# Nanobody mutations against a halobacterial winged helix-turn-helix

The target is a winged helix-turn-helix protein from Halobacteria.

Target sequence: MRVSADWMVLADDRILEFLDENGPRSPTKIKEEGPIPFSRQHINNRCMKLEEYGLTQNIGNGVYTITDDGERYLQGELDARTLAGE

Starting nanobody (numbered sequentially along the chain): EVQLQESGGGLVQAGGSLRLSCAASGRTSSITVVGWFRQAPGKEREFVAEIRFREGKIYYADSVKGRFTISRDNAKNTVYLQMNSLKPEDTAVYYCAAASSEIGRYAYWGQGTQVTVSS

Predicted complex (target, then binder):
Amino acid sequence: MRVSADWMVLADDRILEFLDENGPRSPTKIKEEGPIPFSRQHINNRCMKLEEYGLTQNIGNGVYTITDDGERYLQGELDARTLAGE
Amino acid sequence: EVQLQESGGGLVQAGGSLRLSCAASGRTSSITVVGWFRQAPGKEREFVAEIRFREGKIYYADSVKGRFTISRDNAKNTVYLQMNSLKPEDTAVYYCAAASSEIGRYAYWGQGTQVTVSS
Repeated sequence: MRVSADWMVLADDRILEFLDENGPRSPTKIKEEGPIPFSRQHINNRCMKLEEYGLTQNIGNGVYTITDDGERYLQGELDARTLAGE
Repeated sequence: EVQLQESGGGLVQAGGSLRLSCAASGRTSSITVVGWFRQAPGKEREFVAEIRFREGKIYYADSVKGRFTISRDNAKNTVYLQMNSLKPEDTAVYYCAAASSEIGRYAYWGQGTQVTVSS
């Protein structure tokens, strides 16, 4: 079971799930390809927030990948409340 | 520590093929992800392909799907990028990069290998 933190919102799980299933994508591609009911701008803001806490990484040209911590979060192997933001 | 060295770059005609190698040394058992990136002159480095070791998941950039194949040889601590149906637009320096279990994100980079595709 996933353990989310107070700073997390529903979109964060959807973004991480999408990246885990589909590999690295930009916020624009996440919006276009995913069944994610959030604006591109909101997705972008959450990708940046997830990176701040180490769950994603910007790997160039606005493309994000899920990190090992992001994978562990999705699998219930990491308590997001233990993460320190920047 | 993890060290990465790319090889296999060169000059090839459009429609041709090359195979790149990413040889890992050091604490290779800690590697969790290997990816290929490329950078053309005057452009930002872009993602090409990755293999995530935990579940064996493989992903490609849309521009290379169906033409490039990433694969892994655990016995040799080497990851390959087979590049088929090469186009002049594939001309770039190709880098491999790795994540380890201690860092959890791309942090180790090779020095790059030049691929030039002539028309």

All structures and mutation effects described here come from computational prediction, not from measurement.

## 1. R54Y

R54Y, in the binder's CDR2, is predicted to be strongly damaging relative to the starting design, which is the initial reference. The arginine forms a salt bridge with target E77, whereas tyrosine finds no stable partner. The loss of positive charge beside an acidic loop residue is the likely cause.

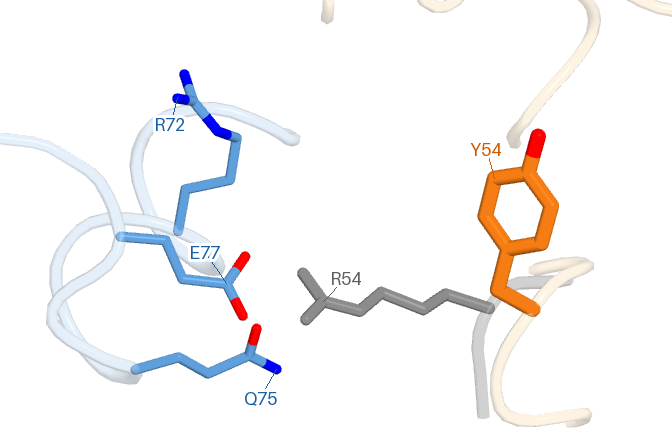
R54Y near target R72, Q75 and E77, with the old side chain in gray, the new one in orange and target residues in blue. Each close-up shows one of several predicted models, with close polar atoms joined by dashes; the text follows the consensus of the predictions, so the two can differ.

## 2. E50V

A large penalty is predicted for E50V, also in CDR2. The glutamate rests against target P24, but the valine mutant cannot be placed on the target with confidence. Although valine is hydrophobic, it may be too short to fill the same space.

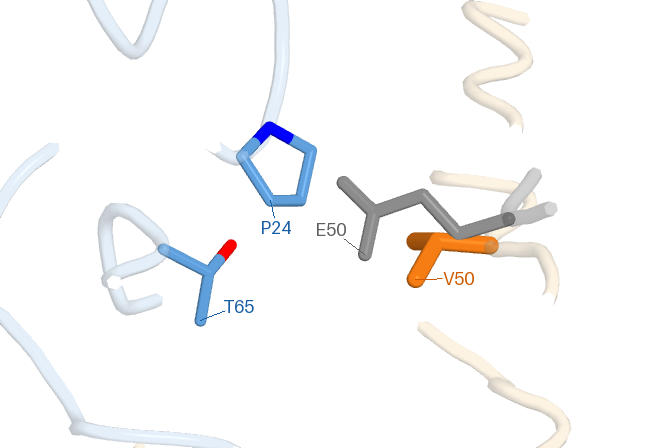
E50V with target P24 and T65.

## 3. R105V

The CDR3 mutation R105V is predicted to be damaging. Both side chains lie against target Q57, so the contacts do not explain the decline. Arginine's positive charge may suit this generally acidic target.

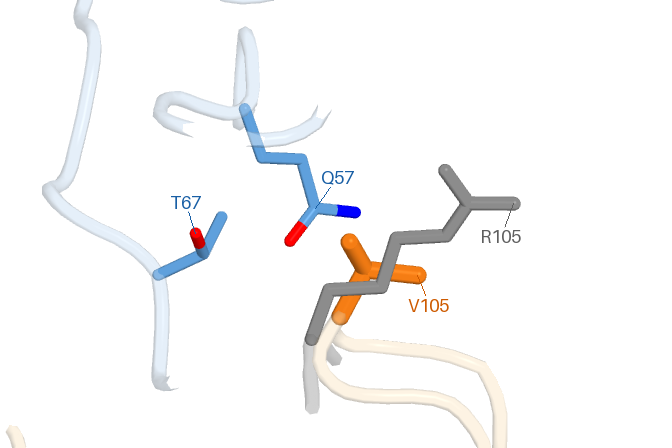
R105V with target Q57 and T67.

## 4. I58R

I58R in CDR2 is also predicted to be damaging. Neither residue touches the target consistently, but binder E44 loses its hydrogen bond to the backbone of target N61. The effect appears to be indirect.

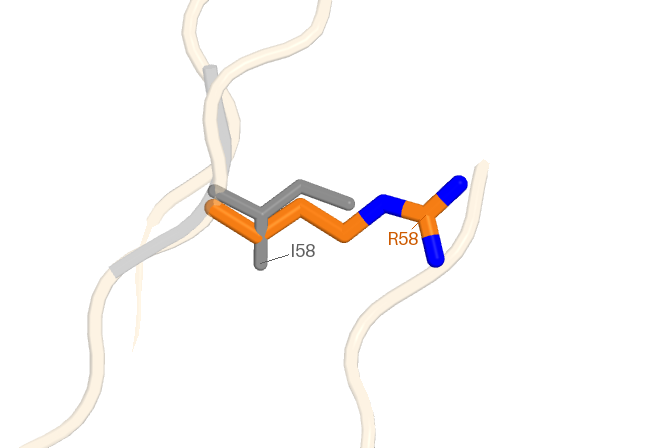
I58R, with no target residue close enough to be drawn.

## 5. S100D

For S100D in CDR3, the prediction is unfavorable. Serine and aspartate both only graze target D68. Repulsion between the aspartates is possible, but the contacts offer no clear explanation.

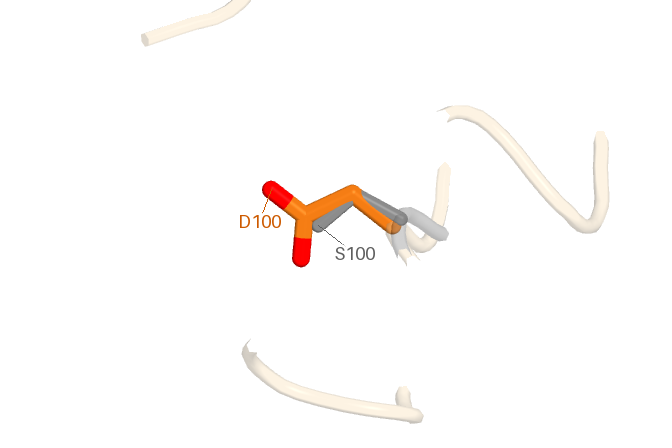
S100D, with no target residue near enough to appear.

## 6. Y106G

Y106G in CDR3 is predicted to be severely damaging. The tyrosine covers Q57, I59 and T65 on the target's strands, and its backbone hydrogen-bonds to Q57. Glycine only brushes Q57, and the binder shifts. Binder R54 gains a salt bridge with target E71, but hydrogen bonds are lost from binder T32 and G104 to target D68, and from binder E44 to target N61. The ring probably anchors the whole arrangement.

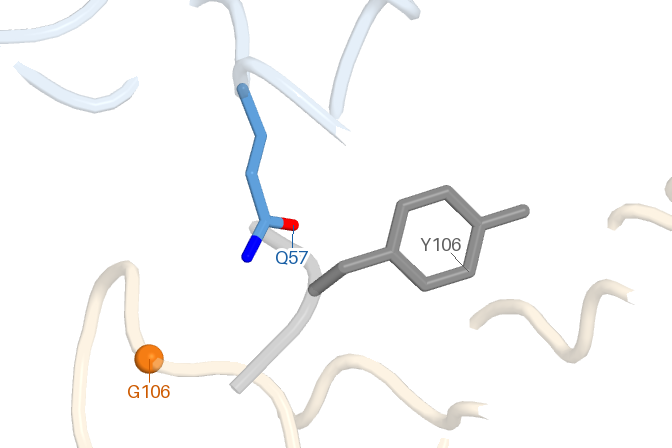
Y106G with target Q57, showing the old binder superimposed on the new pose.

## 7. Y59N

The CDR2 mutant Y59N is predicted to fare worse than the reference. Tyrosine hydrogen-bonds to the backbone of target D20 and lies along E21, N22, G23 and P24. The smaller asparagine retains only G23 and P24, which suggests that it cannot span this helix end and loop. Binder E55 also comes close to the like-charged target E71.

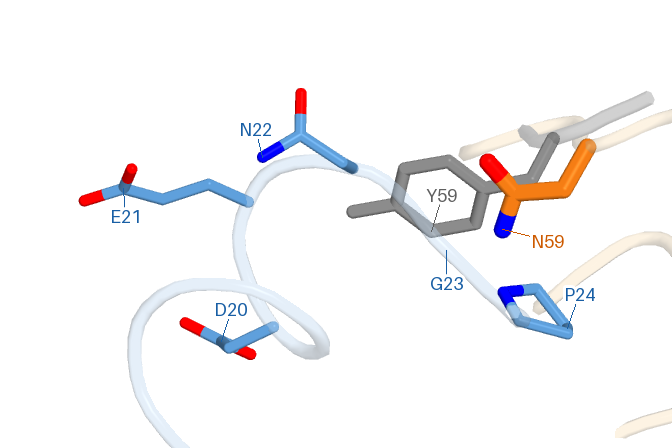
Y59N beside target D20 through P24.

## 8. E50D

Despite conserving charge, E50D is predicted to be highly damaging. Aspartate makes only marginal contact with target P24 and T65. Binder R52 gains a hydrogen bond to target T65 but loses its salt bridge with D68, and binder T32 loses its hydrogen bond to D68. Together with E50V, this suggests that glutamate's length matters and that charge alone is insufficient.

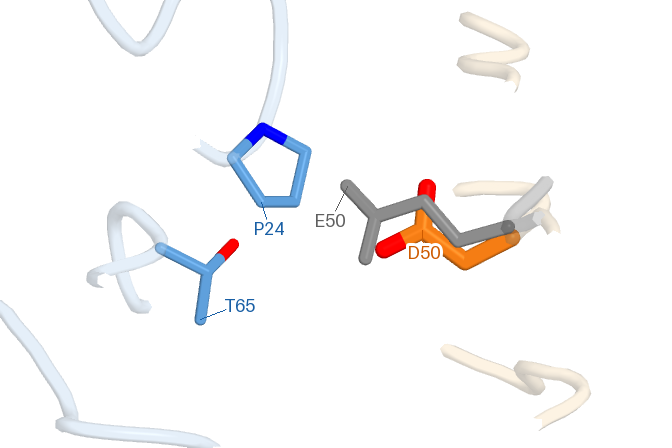
E50D with target P24 and T65.

## 9. R54T

R54T carries a heavy predicted cost. The salt bridge with target E77 disappears, and threonine makes no lasting contact in its place. A small neutral residue thus fares poorly, as the large neutral tyrosine does, again pointing to arginine's charge and reach.

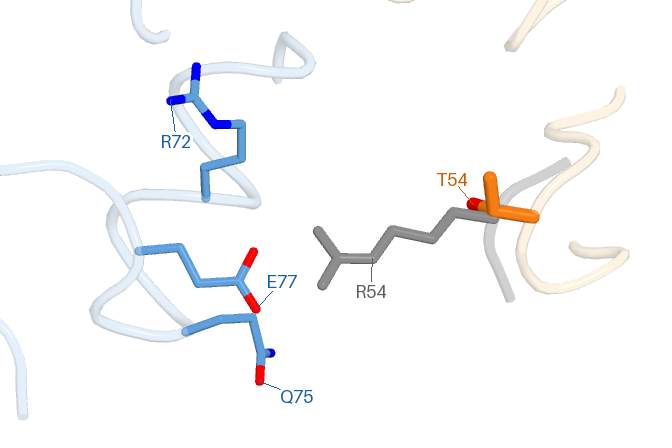
R54T near target R72, Q75 and E77.

## 10. Y59R

Y59R is predicted to be strongly damaging. Arginine keeps the hydrogen bond to the backbone of target D20 and the packing against N22, G23 and P24, losing only E21, while binder R52 gains a hydrogen bond to target T65. These modest changes do not account for the size of the penalty. As with Y59N, the flat, rigid ring may be what is missing.

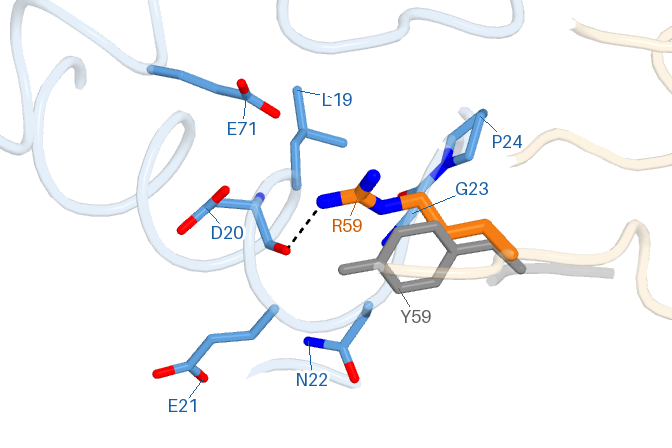
Y59R with target L19 through P24 and E71.

## 11. S101R

A damaging effect is predicted for S101R in CDR3. Like the serine, arginine is only at the fringe of target D68 and forms no salt bridge. The contacts leave the decline unexplained, but positive charge is evidently not beneficial everywhere.

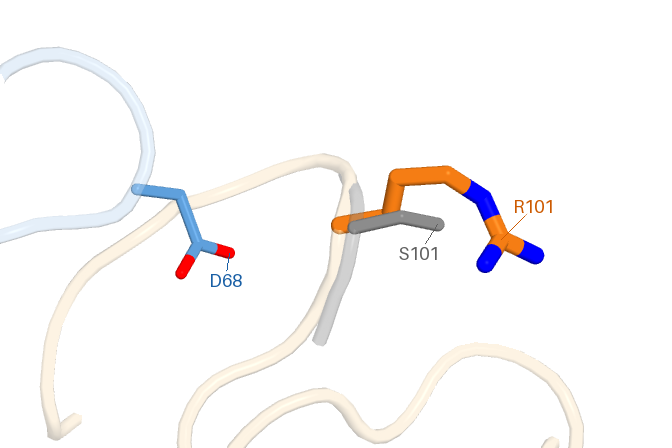
S101R near target D68.

## 12. E55R

E55R in CDR2 is predicted to be advantageous. The glutamate scarcely reaches target Q75, whereas arginine forms a salt bridge with target D20. The gain probably comes from replacing a negative charge near an acidic surface with a positive one that has a partner. This mutant becomes the reference.

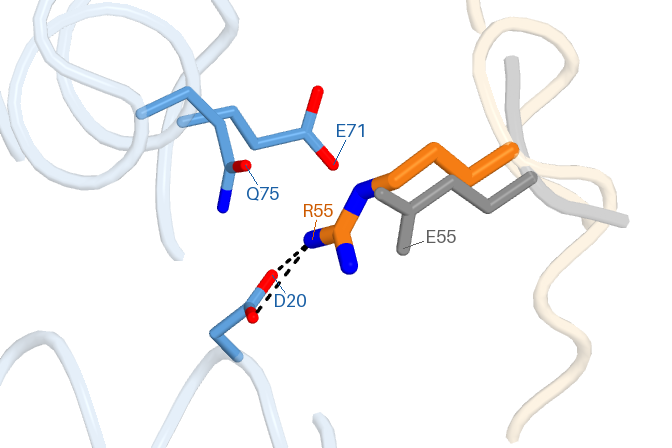
E55R with target D20, E71 and Q75.

## 13. G104S

Added to the E55R reference, G104S in CDR3 is predicted to be advantageous. Serine preserves glycine's backbone-to-backbone hydrogen bond with target D68, packs against D68 and D69, and adds a hydrogen bond to D69. A small hydroxyl-bearing side chain appears well suited to the start of this acidic helix.

Other contacts rearrange. Binder R54 switches its salt bridge from target E77 to D68 and leans against R72, while binder Y59 gains packing against target E21. Salt bridges from binder R52 to target D68 and from binder D62 to target R25 are lost. E55R+G104S becomes the reference.

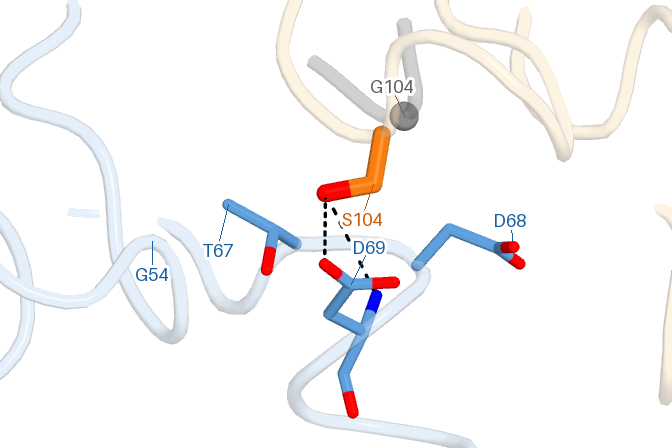
G104S with target G54, T67, D68 and D69.

## 14. R54W

On this reference, R54W is predicted to be very damaging. Arginine pairs with target D68, despite lying near the like-charged R72. Tryptophan instead spreads across target E71, R72, Q75 and E77. Binder R52 recovers its salt bridge with D68, but binder T32 no longer packs there. Broader contact apparently cannot replace the charge, consistent with R54Y and R54T.

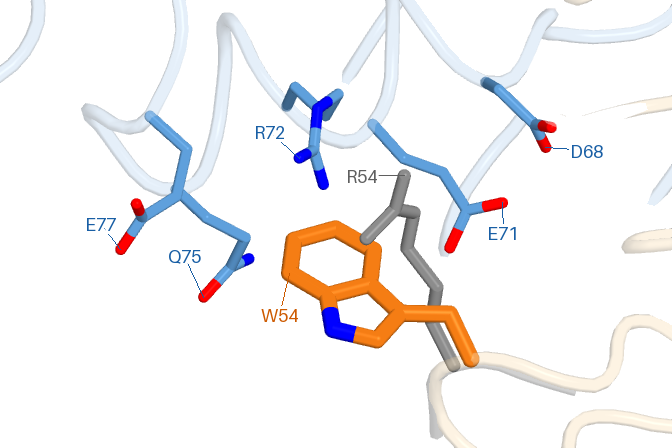
R54W with target D68, E71, R72, Q75 and E77.

## 15. S100W

The prediction for S100W is sharply unfavorable. Tryptophan, like serine, hardly contacts target D68. Binder R54 moves from target D68 back to E77, binder R52 pairs with D68, and the backbone of binder R45 gains a hydrogen bond to target N61. These exchanges do not clearly explain the penalty. Given that S100D is also damaging, the CDR3 loop may need a small, neutral residue here.

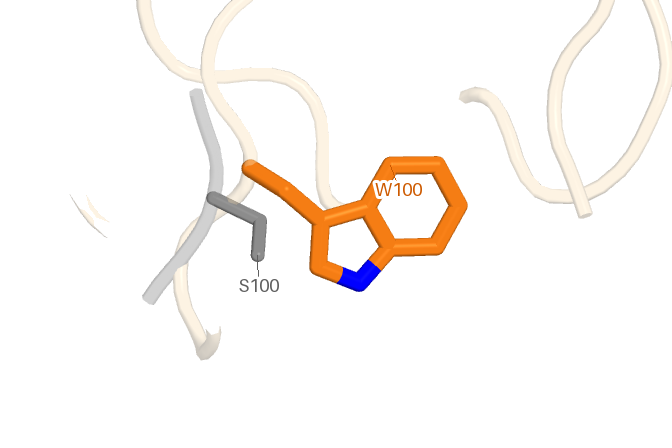
S100W, with no target residue close enough to be shown.

## 16. S104Y

S104Y is predicted to be strongly damaging. Tyrosine still touches target D69 but loses serine's hydrogen bonds to D68 and D69 and its packing against D68. Binder R54 leaves target D68 and R72 for E77, and binder Y59 loses contact with target E21. The ring is probably too bulky to let the CDR3 backbone approach the helix as glycine and serine do.

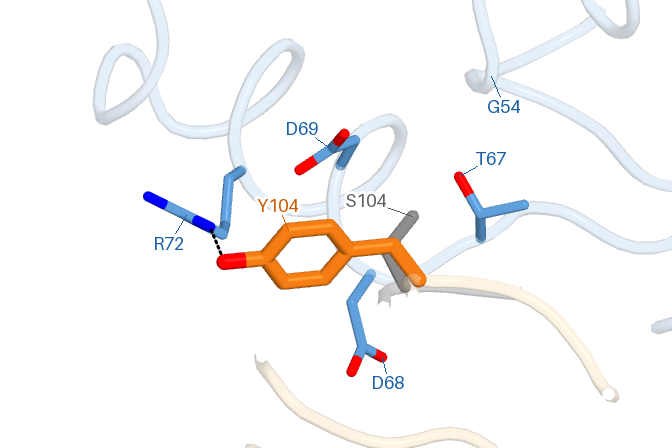
S104Y with target G54, T67, D68, D69 and R72.

## Final design and target preferences

The best design is E55R+G104S, which has a confidently modelled interface and is predicted to be far better than the starting nanobody.

Final sequence: EVQLQESGGGLVQAGGSLRLSCAASGRTSSITVVGWFRQAPGKEREFVAEIRFRRGKIYYADSVKGRFTISRDNAKNTVYLQMNSLKPEDTAVYYCAAASSEISRYAYWGQGTQVTVSS

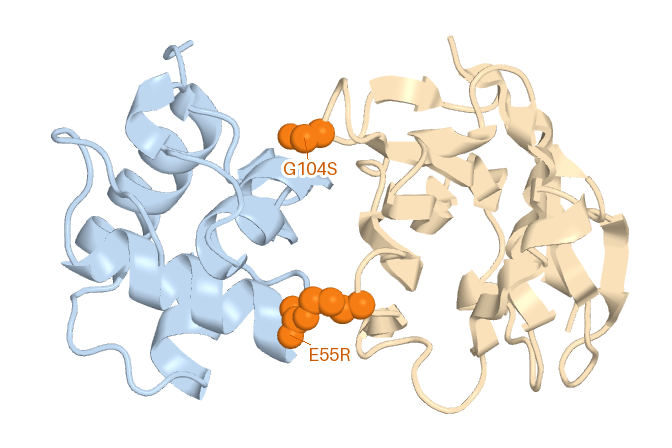
The final complex, with the target in pale blue, the binder in pale orange and the mutated side chains R55 and S104 as orange spheres.

The predictions favor long, positively charged CDR2 side chains that reach the target's acidic residues: binder R54 pairs with target D68, and binder R55 with target D20. Binder R52 and K57, which are not varied here, pair with target E71 and D20, respectively.

Tyrosine is favored at binder position 59, along target D20 through P24, and at 106, over target Q57, I59 and T65. The untested framework residues F37 and F47 add packing against target I59. Binder position 50 prefers the full length of glutamate beside target P24, and 105 prefers arginine to valine against target Q57. At 104, the predictions favor a small hydrogen-bonding residue beside target D68 and D69.

They disfavor neutral replacements for binder R54, loss of either tyrosine ring, shorter side chains at 50 and bulk at 104. Adding charge or size at binder positions 58, 100 and 101, where the new side chains find no partner, is also predicted to be damaging.